# Substitutions in a nanobody against a Nannocystis RelE/ParE family toxin

The target is a type II toxin-antitoxin system RelE/ParE family toxin from Nannocystis.

Target sequence: MSLPVRLSHFALADLSALYAFRDNLHPHGTHLRRLQLDLAIERLIRQIQEFPLAYPPWRANVRRIIHPRFFLAIFYTVPQDHIVVLGITDQRQDPRRLRFTAR

Starting nanobody, numbered sequentially: QVQLVESGGGLVQAGGSLRLSCAASGNIDLFGTMGWYRQTPGSQRELVATIRIVLGAFAGNTNYVDSVKGRFTISGDNAKNTVYLQMSSLKPEDTAVYYCNLADRKRVGGPSEEYWGQGTQVTVSS

The two are predicted to dock like this:
């Protein structure tokens, strides 16, 4: 059984912004590029579910996992057997777009 | 098991608007698509609009058949697991039974489990 995954409201907004940002970087992008992003997100989520505490804290209790080939970063916490995704960003985006606050 | 409940169909004059809703009950997997198909008698169901599900959320990736682009908008409410189809500038050729569809997947690119609503009639008069 994989740990349950929940998205904060900021992470929900991040998903929409992430796909729009990548489409603008590659305006002639194909269905294949969107599928590759889906697979990259899935891979990182599965790694977090399998090894939730393997990645060092980024700030306070927030952890960060990176997919370097896609510049994809996922920010998450692990409260009591749950994974809470706080942010999903392309590392080429403006860092001020991180809307969550670490405790 | 997922159940889909559509609402919002009806009779409207050409140029008018309708908003269809489709609420999903039950557990939705992390990946998939949800959206609308339509069918007239004697024809196959035709895709109208879809929105993608990523990590259990409607992620803003949308797809539309060319004949409705600019007139129809699909959107989602993650708190209610509900998708909406806002239909504007309706034409008589939009008359059909509209079916909600969920294609639910445990893995990206893997097999999907499909669910269909009961259908709701949209009739656009001249």
């Amino acid at each position: 059984m994989s740990l349950p995954v929940r998205l904060s409201h900021f992470a929900l907004a991040d998903l929409s912004a992430l796909y729009a940002f990548r489409d603008n970087l590659h305006p002639h992008g194909t269905h294949l590029r969107r599928l590759q992003l889906d697979l990259a997100i899935e891979r990182l989520i599965r790694q977090i579910q399998e090894f939730p505490l393997a990645y060092p804290p980024w700030r306070a209790n927030v952890r960060r996992i990176i997919h370097p080939r896609f510049f994809l970063a996922i920010f998450y916490t692990v409260p009591q057997d749950h994974i809470v995704v706080l942010g999903i960003t392309d590392q080429r985006q403006d860092p001020r777009r991180l809307r969550f606050t670490a405790r | 098991q997922v159940q889909l409940v559509e609402s919002g169909g009806g009779l409207v004059q050409a140029g008018g608007s309708l908003r269809l809703s489709c609420a999903a009950s039950g557990n939705i997997d992390l990946f998939g698509t949800m959206g609308w198909y339509r069918q007239t008698p004697g024809s196959q169901r035709e895709l109208v609009a879809t929105i993608r599900i990523v990590l259990g959320a409607f992620a803003g990736n949308t797809n539309y058949v060319d004949s409705v682009k600019g007139r129809f908008t699909i959107s989602g409410d993650n708190a209610k697991n509900t998708v909406y189809l806002q239909m504007s500038s309706l034409k008589p050729e939009d008359t059909a039974v509209y079916y909600c569809n969920l294609a639910d997947r445990k893995r990206v690119g893997g097999p999907s489990e499909e669910y269909w609503g009961q259908g709701t009639q949209v009739t656009v008069s001249s």

All structures and changes in binding described here are predictions, not measurements.

1. The first design is F31S/V108I. The binder's F31, in CDR1, rests against target E42, while V108, in CDR3, contacts the target's helical D38, L39 and E42 and hydrogen-bonds to E42 through its backbone. Our model suggests that the pair severely hinders recognition of the target. No reliable pose emerges. Losing the aromatic ring may be costly, but the two effects cannot be separated.

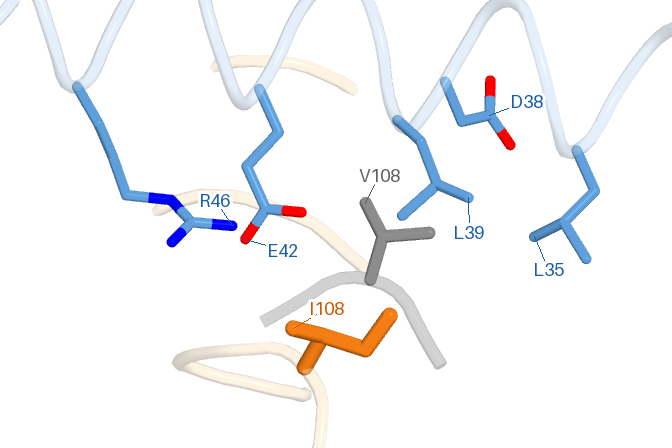
V108I is overlaid on the earlier pose near target D38, L39 and E42, with the old side chain gray, the new one orange and target residues blue. Each close-up shows one of several predicted models, with close polar atoms joined by dashes; the text counts only contacts that most of the models share.

2. L55Q/V108L changes V108 again, along with CDR2's L55, which lies against target L7, I41 and I45. The binder's predicted hold loosens greatly, and its placement becomes uncertain. A polar amide is probably a poor partner for three aliphatic side chains, though L108 could contribute.

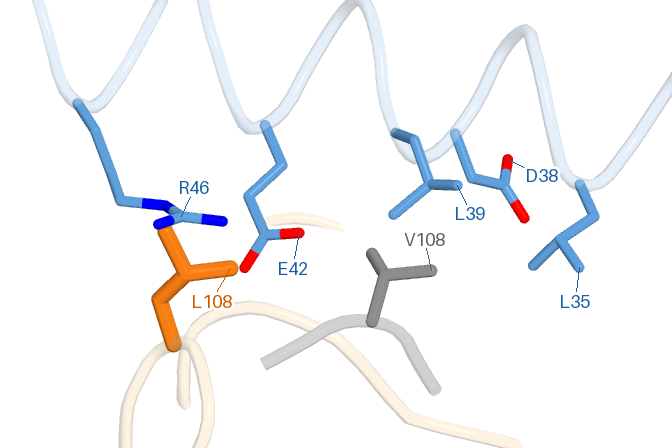
V108L is overlaid on the earlier pose beside target D38, L39 and E42.

3. Next is A59V/R107K. In CDR2, A59 touches target L15 and makes a backbone hydrogen bond to S16; in CDR3, R107 sits near the like-charged target R46. The variant is expected to roughly equal the best design so far, still the starting nanobody, and is set aside. V59 keeps L15 but loses the hydrogen bond, K107 grazes E42, and framework N78 leaves target L12. Any gains and losses seem to balance.

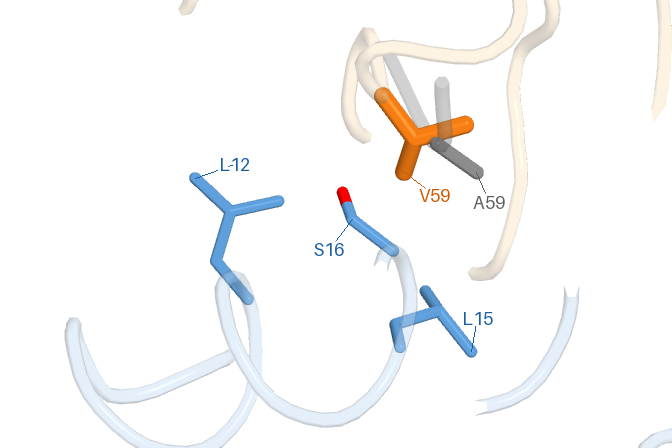
A59V is shown with target L12, L15 and S16.

4. R52Q/L55I removes the salt bridge from CDR2's R52 to target D38 and reshapes the leucine facing L7, I41 and I45. Our model suggests little effect on recognition, and neither substitution is kept. I55 preserves all three hydrophobic contacts, while Q52 only brushes D38. Among other shifts, binder R105 gains a salt bridge to target E42, perhaps compensating.

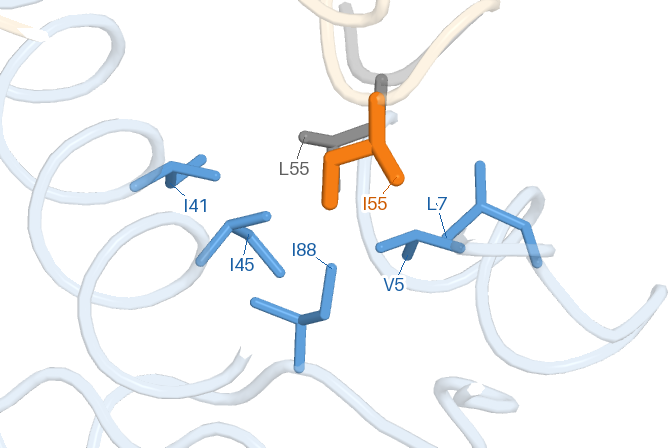
L55I is shown among target L7, I41 and I45.

5. F31Q/R52L replaces both the ring on target E42 and the arginine paired with D38. The modelled hold weakens sharply, leaving no dependable pose. Leucine offers the carboxylate no polar partner and glutamine lacks the broad face of phenylalanine, so either could be responsible.

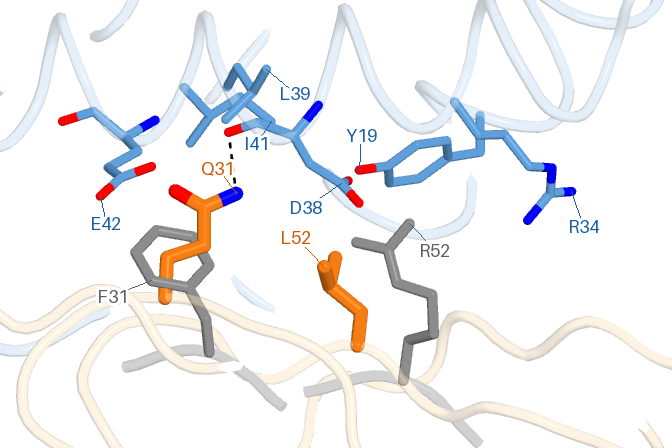
F31Q and R52L are shown with target Y19, D38 and E42.

6. L55V/V108F shortens the side chain on target L7, I41 and I45 and enlarges the one on D38, L39 and E42. This design is expected to bind about as well as the start, which stays in place. V55 retains L7 and I45, and F108 contacts E42 and R43. Binder F31 now reaches I41, I45 and R46, possibly making up for the smaller valine.

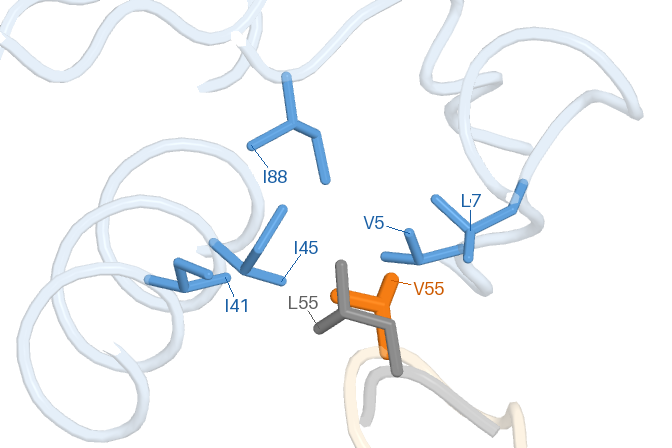
L55V is shown with target L7, I41 and I45.

7. A59D/R107F puts an acid where alanine meets target L15 and S16, and removes the positive charge near R46. Our model suggests that recognition suffers badly, with no trustworthy pose. Relieving charge repulsion ought to help, so I suspect the cost of burying aspartate against L15, although the phenylalanine may also fit poorly.

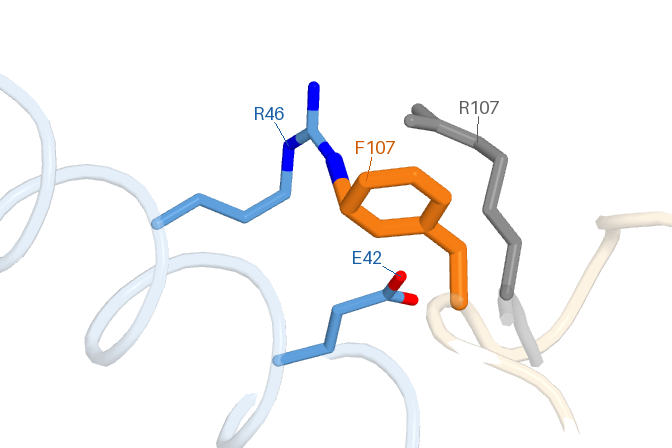
R107F is shown near target E42 and R46.

8. V54S/A57E alters two CDR2 residues: V54 nestles against target L15, Y19 and I41, and A57 just skims L7, L12 and L15. The predicted grip loosens drastically, and the binder cannot be placed with confidence. Both substitutions bring polar groups to a largely hydrophobic surface, a likely source of the trouble.

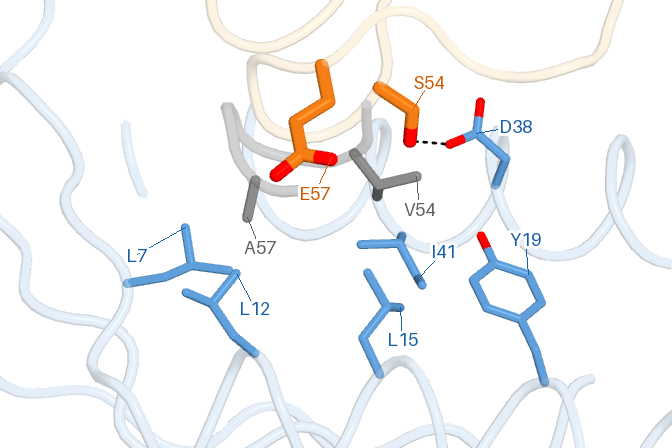
V54S and A57E are shown with target L7, L12, L15, Y19 and I41.

9. R52S/V54I gives up the salt bridge to target D38 and adds a carbon to the valine on L15, Y19 and I41. The variant is expected to roughly match the start and is not adopted. S52 hydrogen-bonds to D38, and I54 trades Y19 for D38 while keeping L15 and I41. A neutral polar contact can apparently serve at 52, at least in this pairing.

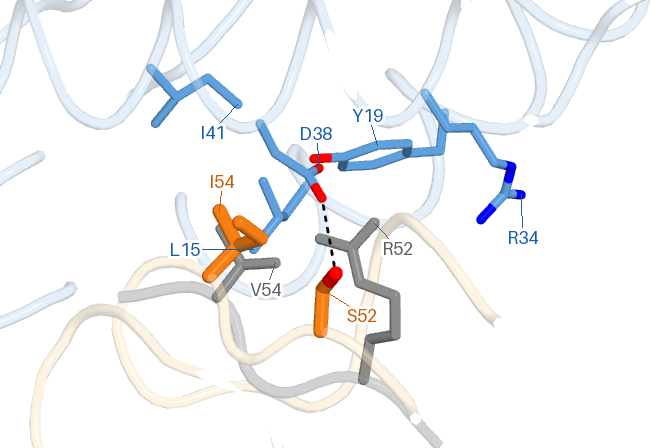
R52S and V54I are shown with target L15, Y19, D38 and I41.

10. F31M/L55M puts methionine in place of both the ring on target E42 and the leucine on L7, I41 and I45. Our model suggests a large loss of recognition and offers no convincing pose. Both positions remain hydrophobic, so shape or rigidity probably matters at one or both.

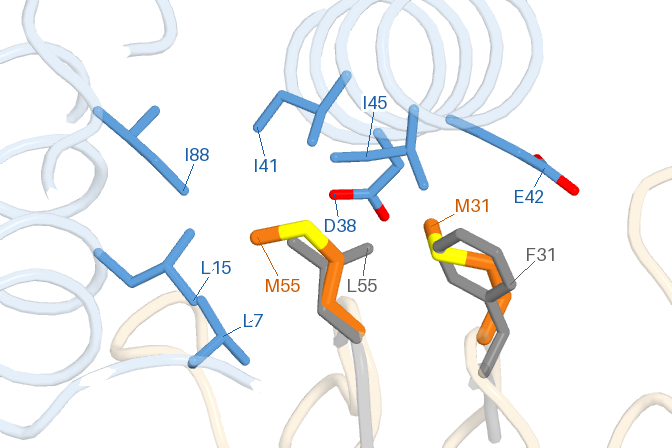
F31M and L55M are shown with target L7, I41, E42 and I45.

11. F31N/L55Y revisits the same contacts, with a small amide at 31 and a large ring at 55. The computed hold slackens markedly, again without a settled pose. Asparagine may cover too little of the target helix around E42, and tyrosine may crowd the space between L7 and I45.

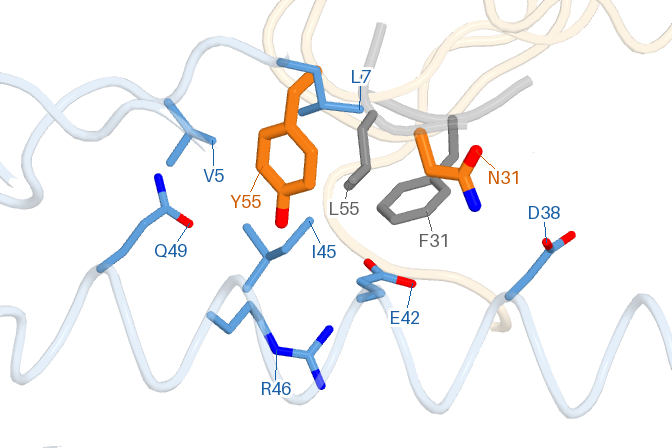
F31N and L55Y are shown with target L7, E42 and I45.

12. D29R/F31W reverses the charge of CDR1's D29, which has no consistent target contact, and enlarges the ring on target E42. The variant is expected to far surpass the start, and it becomes the best design so far. W31 spreads across D38, I41 and E42, although framework N61 and N78 lose their contacts with target Y19 and L12. The broader indole is the likely explanation, but R29, while still making no lasting contact, could act at a distance.

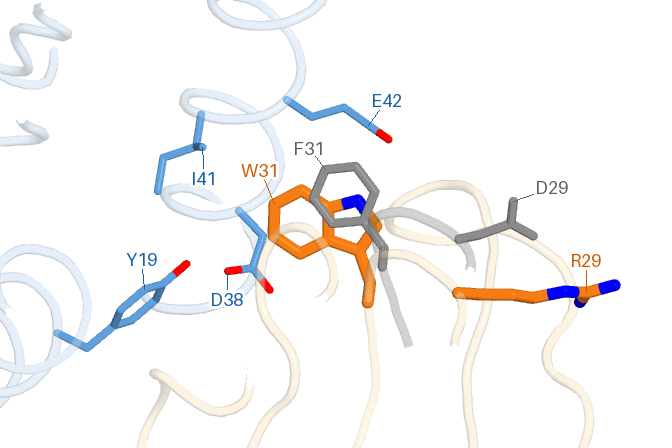
D29R and F31W are shown with target D38, I41 and E42.

13. On that background, R52K/V108P changes the base paired with target D38 and the valine on D38, L39 and E42. Our model suggests that this enhances recognition, and both substitutions are carried forward. K52 keeps the salt bridge and also leans on target Y19. P108 retains the valine's packing without the backbone hydrogen bond to E42. The added aromatic contact, a stiffer CDR3 or both may account for the gain.

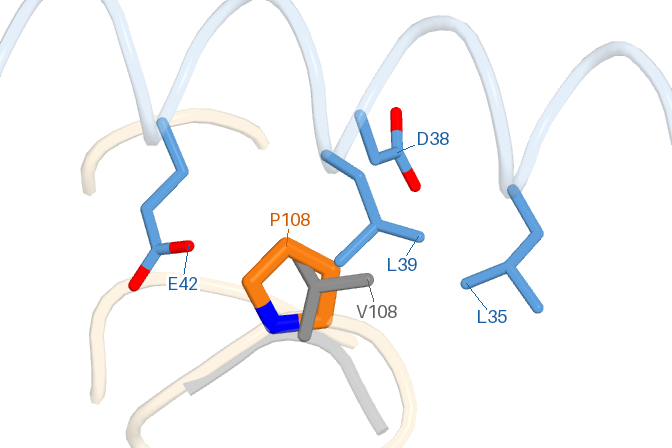
V108P is shown against target D38, L39 and E42.

14. K52A/G109K trims the lysine on target Y19 and D38 and gives a side chain to CDR3's G109, which hardly reaches L35. The predicted hold loosens, so the best design so far stands. A52 has no persistent contact, while K109 lies against L35. That addition seems not to repay the lost salt bridge and packing.

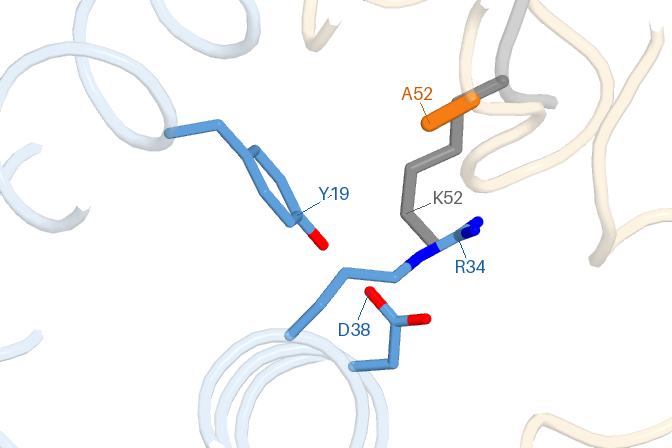
K52A is shown with target Y19, R34 and D38.

15. A57Y/G109S enlarges two lightly engaged residues, A57 near target L7 and L12 and G109 near L35. The variant is expected to outdo the best design so far, and takes its place. Y57 sits against L7 and L12 and hydrogen-bonds to the backbone of L7, in a target strand, while S109 contacts L35. Both plausibly help by filling out loose edges of the interface.

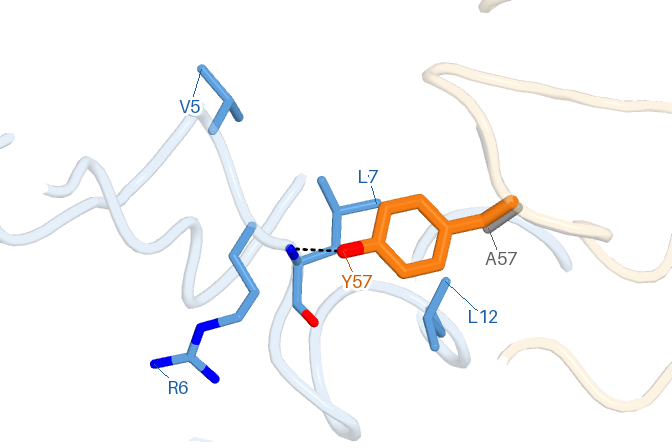
A57Y is shown with target V5, R6, L7 and L12.

16. L55A/Y57F cuts back the leucine on target L7, I41 and I45 and removes the hydroxyl from the tyrosine on L7 and L12. Our model suggests that recognition is strongly impaired. A55 keeps only a faint contact with I45; F57 packs against R6, L7 and L12 but makes no hydrogen bond. The emptied hydrophobic site and the missing bond may both count, even though binder V54 picks up I41.

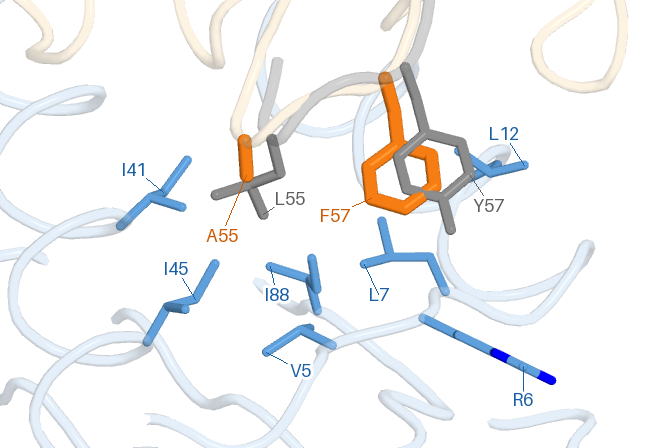
L55A and Y57F are shown with target L7, L12, I41 and I45.

17. K52L/Y57M replaces the lysine on target Y19 and D38 and the tyrosine bonded to L7. The modelled hold loosens considerably. The binder adopts a different pose, with L52 on target L12 and M57 on I45. The salt bridge and hydrogen bond, both now gone, may have helped fix its orientation.

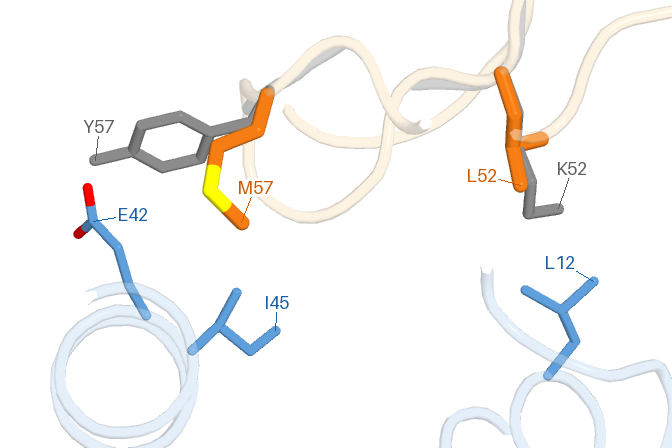
K52L and Y57M are shown with target L12, E42 and I45, the old binder overlaid on the new pose.

18. W31F/Y57P shrinks the ring on target D38, I41 and E42 and puts proline where tyrosine meets L7 and L12. The variant is expected to fall far short of the best design so far, and yields no credible pose. Phenylalanine supported a pose in the starting nanobody, so I suspect mainly the proline, which removes the tyrosine's interactions and may distort CDR2.

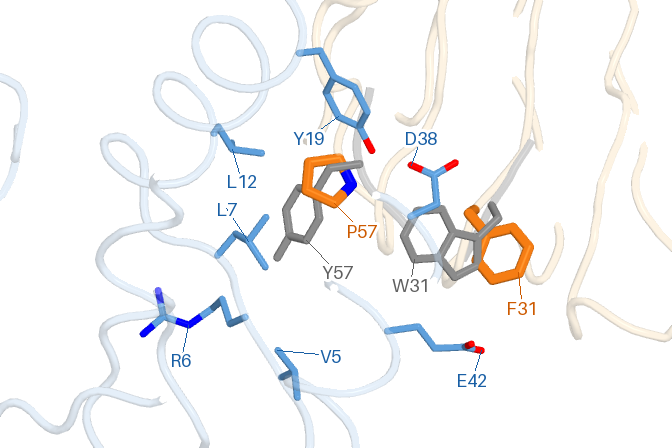
W31F and Y57P are overlaid on the earlier pose with target L7, L12, D38 and E42.

The best design overall is design 15, carrying D29R/F31W/R52K/A57Y/V108P/G109S. It has a confidently modelled interface and is predicted to bind far better than the start.

Final sequence: QVQLVESGGGLVQAGGSLRLSCAASGNIRLWGTMGWYRQTPGSQRELVATIKIVLGYFAGNTNYVDSVKGRFTISGDNAKNTVYLQMSSLKPEDTAVYYCNLADRKRPSGPSEEYWGQGTQVTVSS

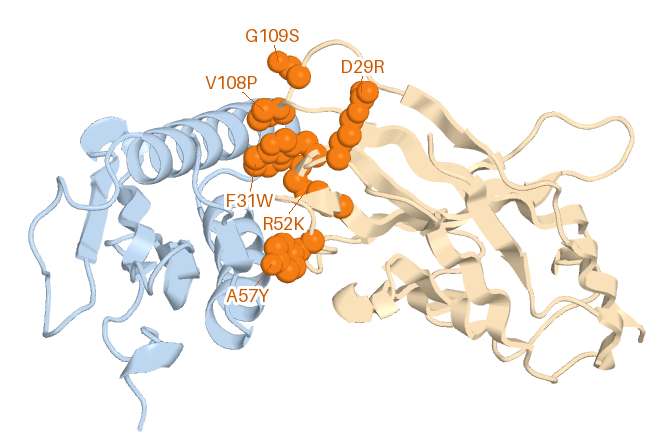
The final complex is shown with the target pale blue, the binder pale orange and side chains that differ from the start as orange spheres.

Since every design changes two residues, preferences at single positions are inferences. The predictions favor a large aromatic at binder position 31, ideally tryptophan across target D38, I41 and E42. In CDR2 they favor lysine at 52 for D38 and Y19, branched aliphatic residues at 54 and 55 for the hydrophobic surface of L7, L15, I41 and I45, and tyrosine at 57 for both packing and a hydrogen bond to the L7 backbone. In CDR3, proline at 108 and serine at 109 suit the helix from L35 to E42, and R107 ends up in a salt bridge with E42 despite the nearby R46.

The predictions disfavor designs with a nonaromatic residue at 31, leucine or alanine at 52, or a side chain at 55 that is polar, tiny, unbranched or aromatic. They also argue against serine at 54, proline at 57, and acids at 57 or 59 beside the target's leucines.